The target is chorismate mutase from Thermococcus: MQDRVLKIKELRGEIDRIDEEIIKLLEKRLEVAREIGTLKAAAGLPIIDNEREREVLERAKKFRRIFEAIIAVSRDVQHL

The starting antibody Fv, numbered sequentially along its heavy (H:) and light (L:) chains: VH: QVQLQESGPGLVAPSQSLSITCTVSGFSLTKNVVNWVRQPPGKGLEWLGMILPRDTTVYNSALKSRLSISKDNSKSQVFLKMNSLHTDDTARYYCARAKDLVMDYWGQGTTLTVSS VL: DIVLTQSPASLSASVGETVTITCRASGNIDKKLAWYQQKQGKSPQLLVYYASKLADGVPSRFSGSGSGTQYSLKINSLQPEDFGSYYCQHYKRAPYTFGGGTKLEIK

Predicted starting complex, target first:
Amino acid sequence: MQDRVLKIKELRGEIDRIDEEIIKLLEKRLEVAREIGTLKAAAGLPIIDNEREREVLERAKKFRRIFEAIIAVSRDVQHL
Amino acid sequence: QVQLQESGPGLVAPSQSLSITCTVSGFSLTKNVVNWVRQPPGKGLEWLGMILPRDTTVYNSALKSRLSISKDNSKSQVFLKMNSLHTDDTARYYCARAKDLVMDYWGQGTTLTVSS
Amino acid sequence: DIVLTQSPASLSASVGETVTITCRASGNIDKKLAWYQQKQGKSPQLLVYYASKLADGVPSRFSGSGSGTQYSLKINSLQPEDFGSYYCQHYKRAPYTFGGGTKLEIK
């Protein structure tokens, strides 16, 4: 029983480290999206690119719902 | 305190090159856009270009062949370089921070005179 | 390139008067227009962005309006500190051109 409780704590620590990396990657992705949005504005291109977004969602597979949220946040930073 | 300050050579001969430095404080070049704008004596404002946080540059197409914008994030400096100067390049040169493509903080500007 | 035509080029007015400056774009700029004030010998300062939104610290006697290709800046009850030059600028697409300016002088 103590062995299982210690394992759970260790695995939760591993989740915490993974979550930190996910947050870092999301911030970096937003930085890139922000710069893309500025270039689109400078070129007179629309912010929303339905074909590109479809490609991203198709590659996401079981993570589709998560990437729908990521795309929504990315649209917000590009409009600003 | 957001501040920008331009420094340059003041007087340059025709056909030579210009380098102007914009030193910034109170904000990070890794998170903010900086624009360059010039104003000939007694005339209006002309947008020259901008540099984005990840070093992407956008230039005024009329000047693109002679113009280069770069930066050093660690020194908080943005550089404007222009080749093949002529007397029409005489102007006051400004750097400005942009928020959402709108220039909310401007430097005092530095005057460039192109004369023989 | 989108060209901004600003009018009038110069304007004389007295303290307390109301003035309107116009900026016409050669193409639709979707309210992506800013107004700047430049006092003589000074750097430009942002007054209005997105056609009608006041920058921080700008007095409410300034107001911007417009859509599409036609925009204006209105200054109610002119104060001594309002005299100088005014520029519109669009940020729809590069190059981000300025209007030719309006010089507002004291009568």

Every structure and binding effect described here is a computational prediction, not a measurement.

Does a candidate with P to N at position H:53 retain, exceed or fall short of the starting design's binding?

Prediction: It falls short. H:P53, in CDR-H2, only grazes target E35, and with asparagine the antibody has no reliable modelled placement. So faint a contact explains little, though proline's rigid ring may help shape the loop. The starting design remains the baseline, the best design so far.

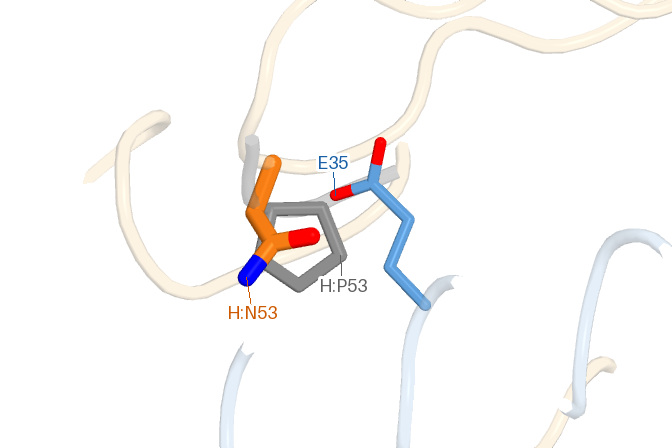
P to N at position H:53 near target E35, with the old side chain gray, the new one orange and the target blue. Here and below, any dashes link polar atoms that lie close in one sampled model; some don't hold up in repeat predictions, and the text doesn't count them.

What is the binding verdict on R to Y at position L:93 together with A to L at position L:94?

Prediction: Unfavorable, with weaker binding. In the baseline's CDR-L3, L:R93 rests against target G44, while L:A94 touches target A42 and hydrogen-bonds with it, backbone to backbone. The candidate has no dependable pose. Larger groups may crowd this close approach, but the pair cannot show which edit is responsible.

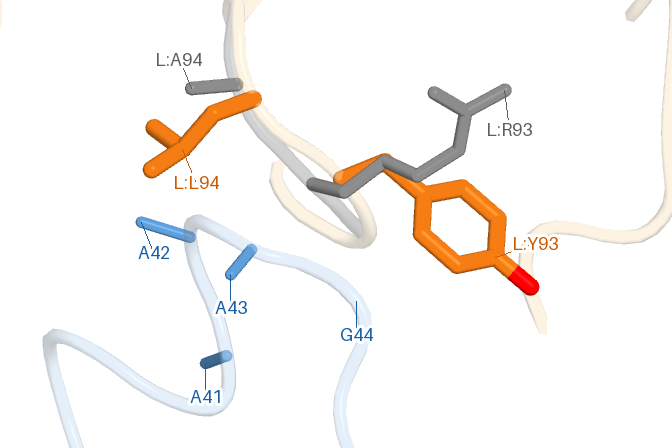
R to Y at position L:93 and A to L at position L:94, overlaid on the earlier pose beside target A41 through G44.

Does R to K at position H:54, combined with T to N at position H:56, help or harm binding?

Prediction: It harms. H:R54 forms a salt bridge with target E31 and lies against V32 and E35, while H:T56 hydrogen-bonds to target E35 and touches L39. The edits preserve charge and polarity, yet no convincing complex emerges, so side-chain shape may matter at one or both sites.

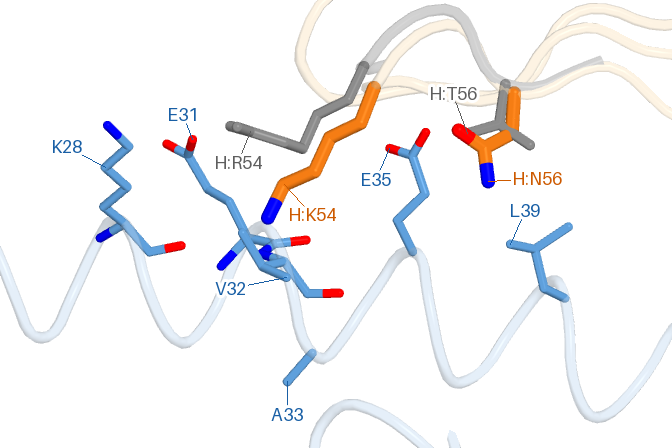
R to K at position H:54 and T to N at position H:56, overlaid on the earlier pose near target E31, V32, E35 and L39.

Do L to I at position H:52 and T to V at position H:56 weaken or strengthen the grip?

Prediction: They weaken it. H:L52 sits against target E35 and T38, and isoleucine moves its branch nearer the backbone. Valine keeps the shape of H:T56 but lacks a hydroxyl to offer E35. Either could hurt, and the candidate's placement is too uncertain to say which.

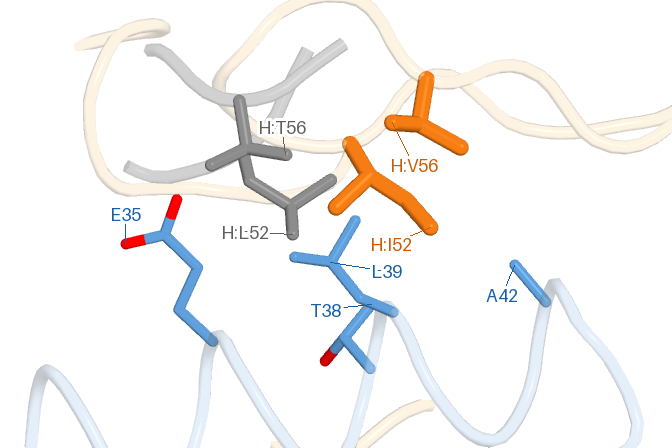
L to I at position H:52 and T to V at position H:56, with target E35, T38, L39 and A42.

What does V to I at position H:33 do to target engagement?

Prediction: It probably strengthens it, and this candidate becomes the baseline. H:V33, in CDR-H1, has no consistent target contact, whereas isoleucine just reaches target T38. Its extra carbon may fill a small gap. H:R54 also comes near the similarly charged target K28, which is unlikely to explain a gain.

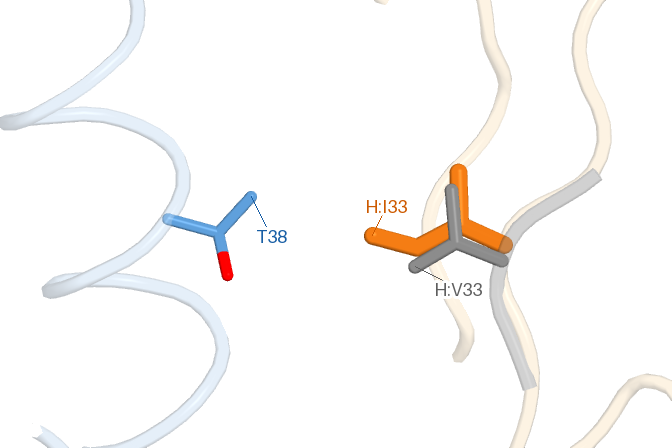
V to I at position H:33, with target T38.

True or false: D to L at position H:55 costs the antibody some binding?

Prediction: True, binding is lost. Both residues merely brush target E35, and the contact changes lie elsewhere: H:L52 gains contact with target L39, while H:R54 loses its salt bridge to target E31. Aspartate may therefore act indirectly, by supporting the loop's shape.

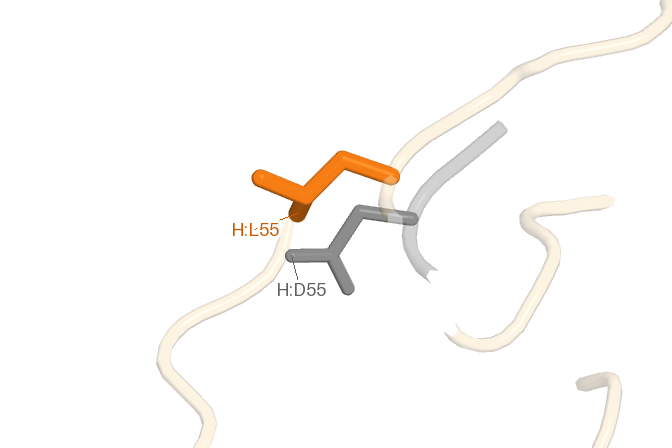
D to L at position H:55, with no target residue close enough to draw.

Does Y to K at position L:96 leave binding above, below or level with the baseline?

Prediction: Far below. L:Y96 lies against target A42, and the lysine candidate finds no clear way to dock. A broad aromatic ring plausibly covers alanine's methyl group better than a flexible, charged chain can.

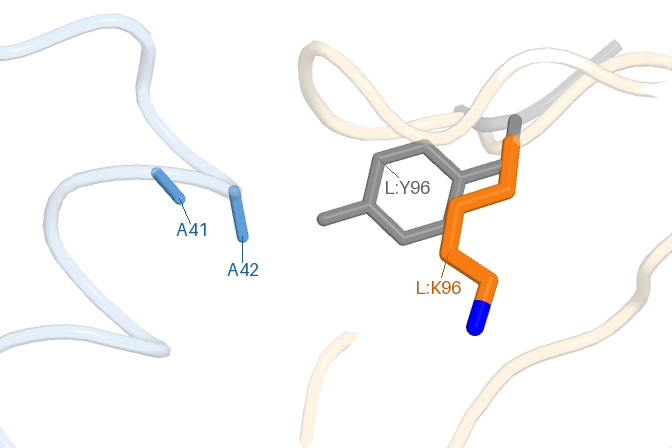
Y to K at position L:96, with target A41 and A42.

What is the verdict on L to Y at position H:52?

Prediction: Very unfavorable, with much weaker binding. Leucine fits against the target helix at E35 and T38, but tyrosine yields no trustworthy pose. Its long, rigid ring may be too large for that space.

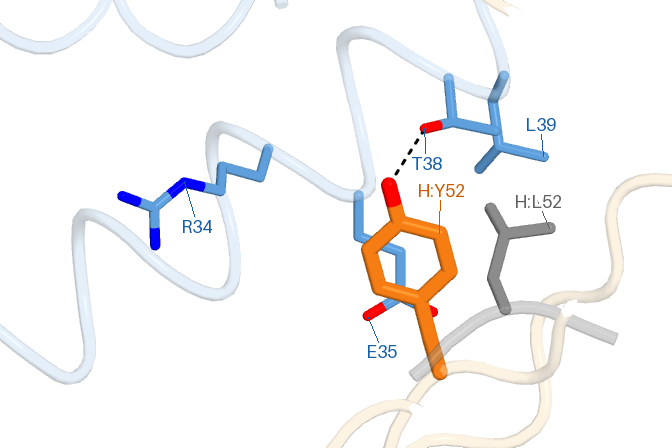
L to Y at position H:52, with target R34, E35, T38 and L39.

Plainly, do I to L at position H:33 and L to F at position H:52 help or harm?

Prediction: They harm binding greatly. Both baseline residues meet target T38, and after the edits the binding arrangement is unresolved. This fits the idea that H:52 has little room for a ring, although the edit at H:33 may share the blame.

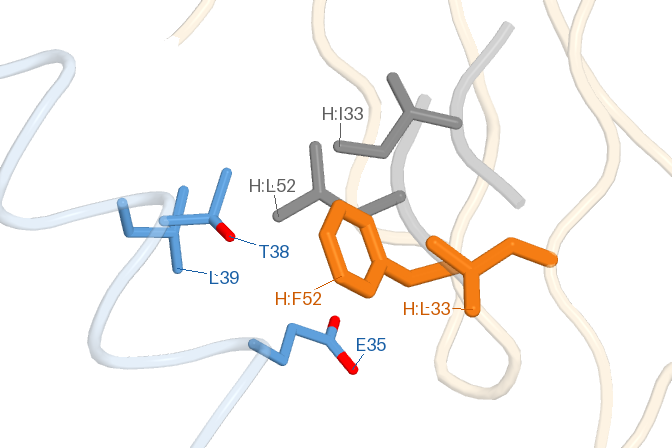
I to L at position H:33 and L to F at position H:52, with target E35, T38 and L39.

Does A to S at position H:98 loosen or tighten the grip?

Prediction: Neither, the grip is essentially unchanged. This CDR-H3 position makes no lasting target contact with either residue, so the added hydroxyl apparently has nothing to engage across the interface. The baseline keeps alanine.

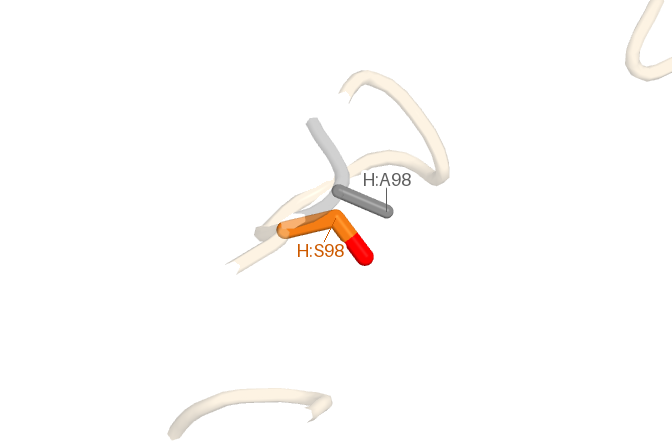
A to S at position H:98, with no target residue within drawing range.

What is the consequence of P to W at position H:53 for engagement?

Prediction: Probably stronger engagement, and the edit joins the baseline. Where proline only skims target E35, tryptophan lies across R34, E35 and T38 and adds a backbone hydrogen bond with E35. Even charged side chains have nonpolar stems, and the broad indole ring likely benefits from covering them. Proline's rigidity is evidently dispensable.

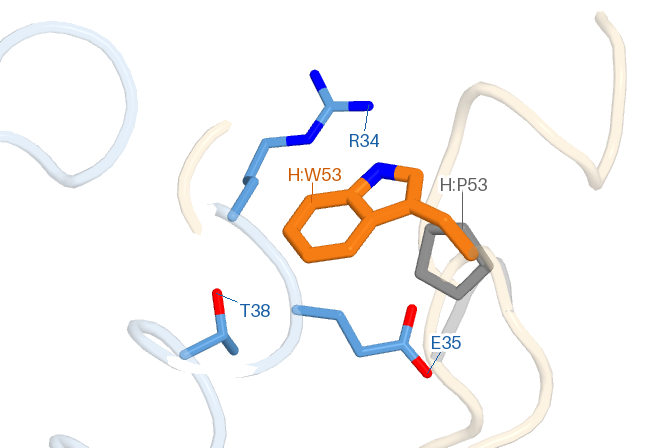
P to W at position H:53, with target R34, E35 and T38.

True or false: R to Q at position L:93 gives up some binding?

Prediction: False, binding is retained. Glutamine rests against target G44 just as arginine does, suggesting that this loop contact needs no positive charge. With no gain, the baseline keeps L:R93.

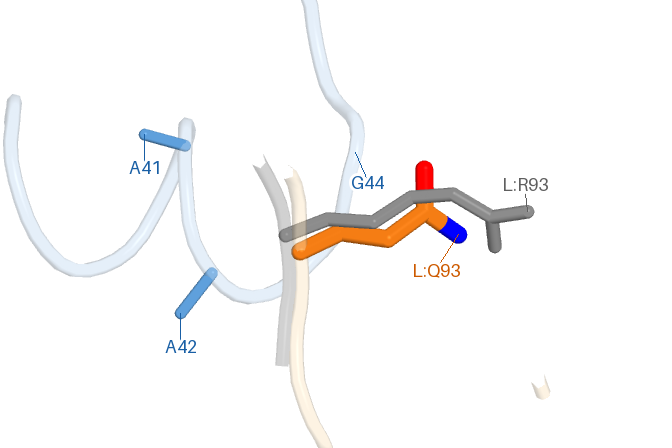
R to Q at position L:93, with target A41, A42 and G44.

Does A to L at position L:94, on its own, match, exceed or fall short of the baseline's binding?

Prediction: It falls far short. The backbone hydrogen bond between L:A94 and target A42 holds the chains close, and leucine leaves the antibody without a credible placement. Crowding is the likely cause, and it may also account for the earlier paired edit in this loop.

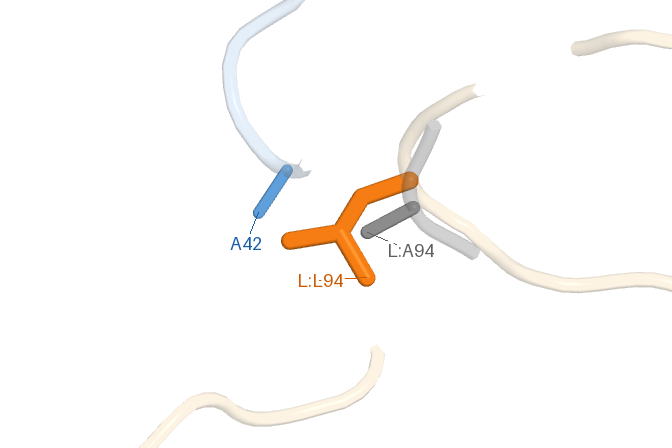
A to L at position L:94, with target A42.

What is the binding verdict on R to L at position H:54 with T to S at position H:56?

Prediction: Favorable, with stronger binding, and both edits enter the baseline. H:L54 gives up the contact and salt bridge with target E31, but still touches V32 and E35 and keeps the backbone hydrogen bond with E35. H:S56 preserves threonine's hydrogen bonding to E35 and its contact with E35 and L39. Leucine may suit the nonpolar V32 and avoid repulsion from target K28, while serine supplies a hydroxyl with less bulk. Neither edit is tested alone, so the credit belongs to the pair.

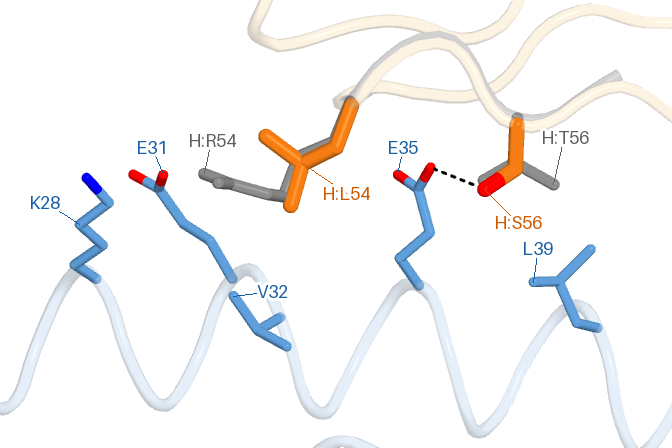
R to L at position H:54 and T to S at position H:56, with target K28, E31, V32, E35 and L39.

Is L to R at position H:52 a help or a harm to binding?

Prediction: A large harm. H:L52 now nestles against target E35, T38 and L39, and no well-defined complex emerges with arginine. Although E35 offers an opposite charge, this site seems to call for compact nonpolar packing.

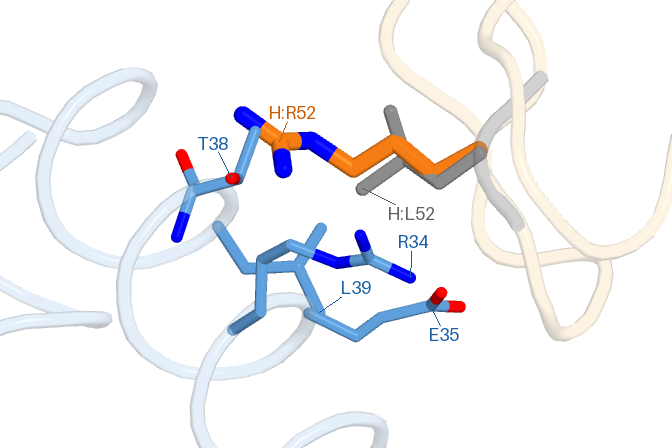
L to R at position H:52, overlaid on the earlier pose beside target R34, E35, T38 and L39.

Would W to D at position H:53 strengthen or weaken the antibody's hold?

Prediction: It weakens it, so tryptophan stays. Aspartate keeps the backbone hydrogen bond with target E35, but loses the packing across R34, E35 and T38 and brings a negative charge close to E35. Lost coverage and repulsion probably both contribute.

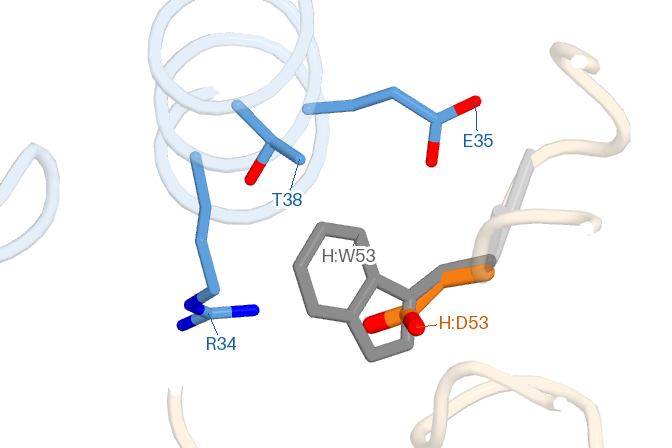
W to D at position H:53, with target R34, E35 and T38.

The best design overall carries V to I at position H:33, P to W at position H:53, R to L at position H:54 and T to S at position H:56. It is predicted to bind far better than the start, with moderate confidence in its modelled interface.

Its sequence: VH: QVQLQESGPGLVAPSQSLSITCTVSGFSLTKNIVNWVRQPPGKGLEWLGMILWLDSTVYNSALKSRLSISKDNSKSQVFLKMNSLHTDDTARYYCARAKDLVMDYWGQGTTLTVSS VL: DIVLTQSPASLSASVGETVTITCRASGNIDKKLAWYQQKQGKSPQLLVYYASKLADGVPSRFSGSGSGTQYSLKINSLQPEDFGSYYCQHYKRAPYTFGGGTKLEIK

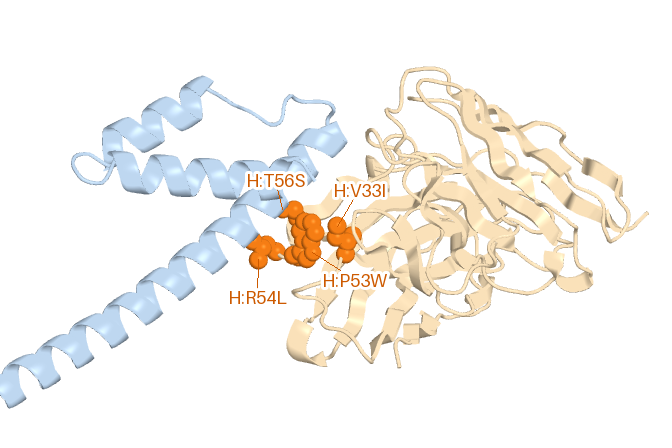
The whole final complex, with the target pale blue, the binder pale orange and side chains that differ from the start as orange spheres.

Against this target, the predictions favor a CDR-H2 that covers the helix from V32 to A42 with mostly nonpolar side chains while hydrogen-bonding to E35. That means leucine at H:52, a broad tryptophan ring at H:53, and leucine at H:54 paired with a small hydroxyl-bearing residue at H:56. A salt bridge to target E31 is not required. Nearby, isoleucine is preferred to valine at H:33, and aspartate to leucine at H:55. Target A42 is held by the unedited H:V58, a small L:A94 and an aromatic L:Y96, while L:93 accepts arginine or glutamine against target G44.

The predictions weigh most heavily against a ring or arginine at H:52, extra bulk at L:94 and lysine at L:96. They also disfavor short polar side chains such as asparagine and aspartate at H:53.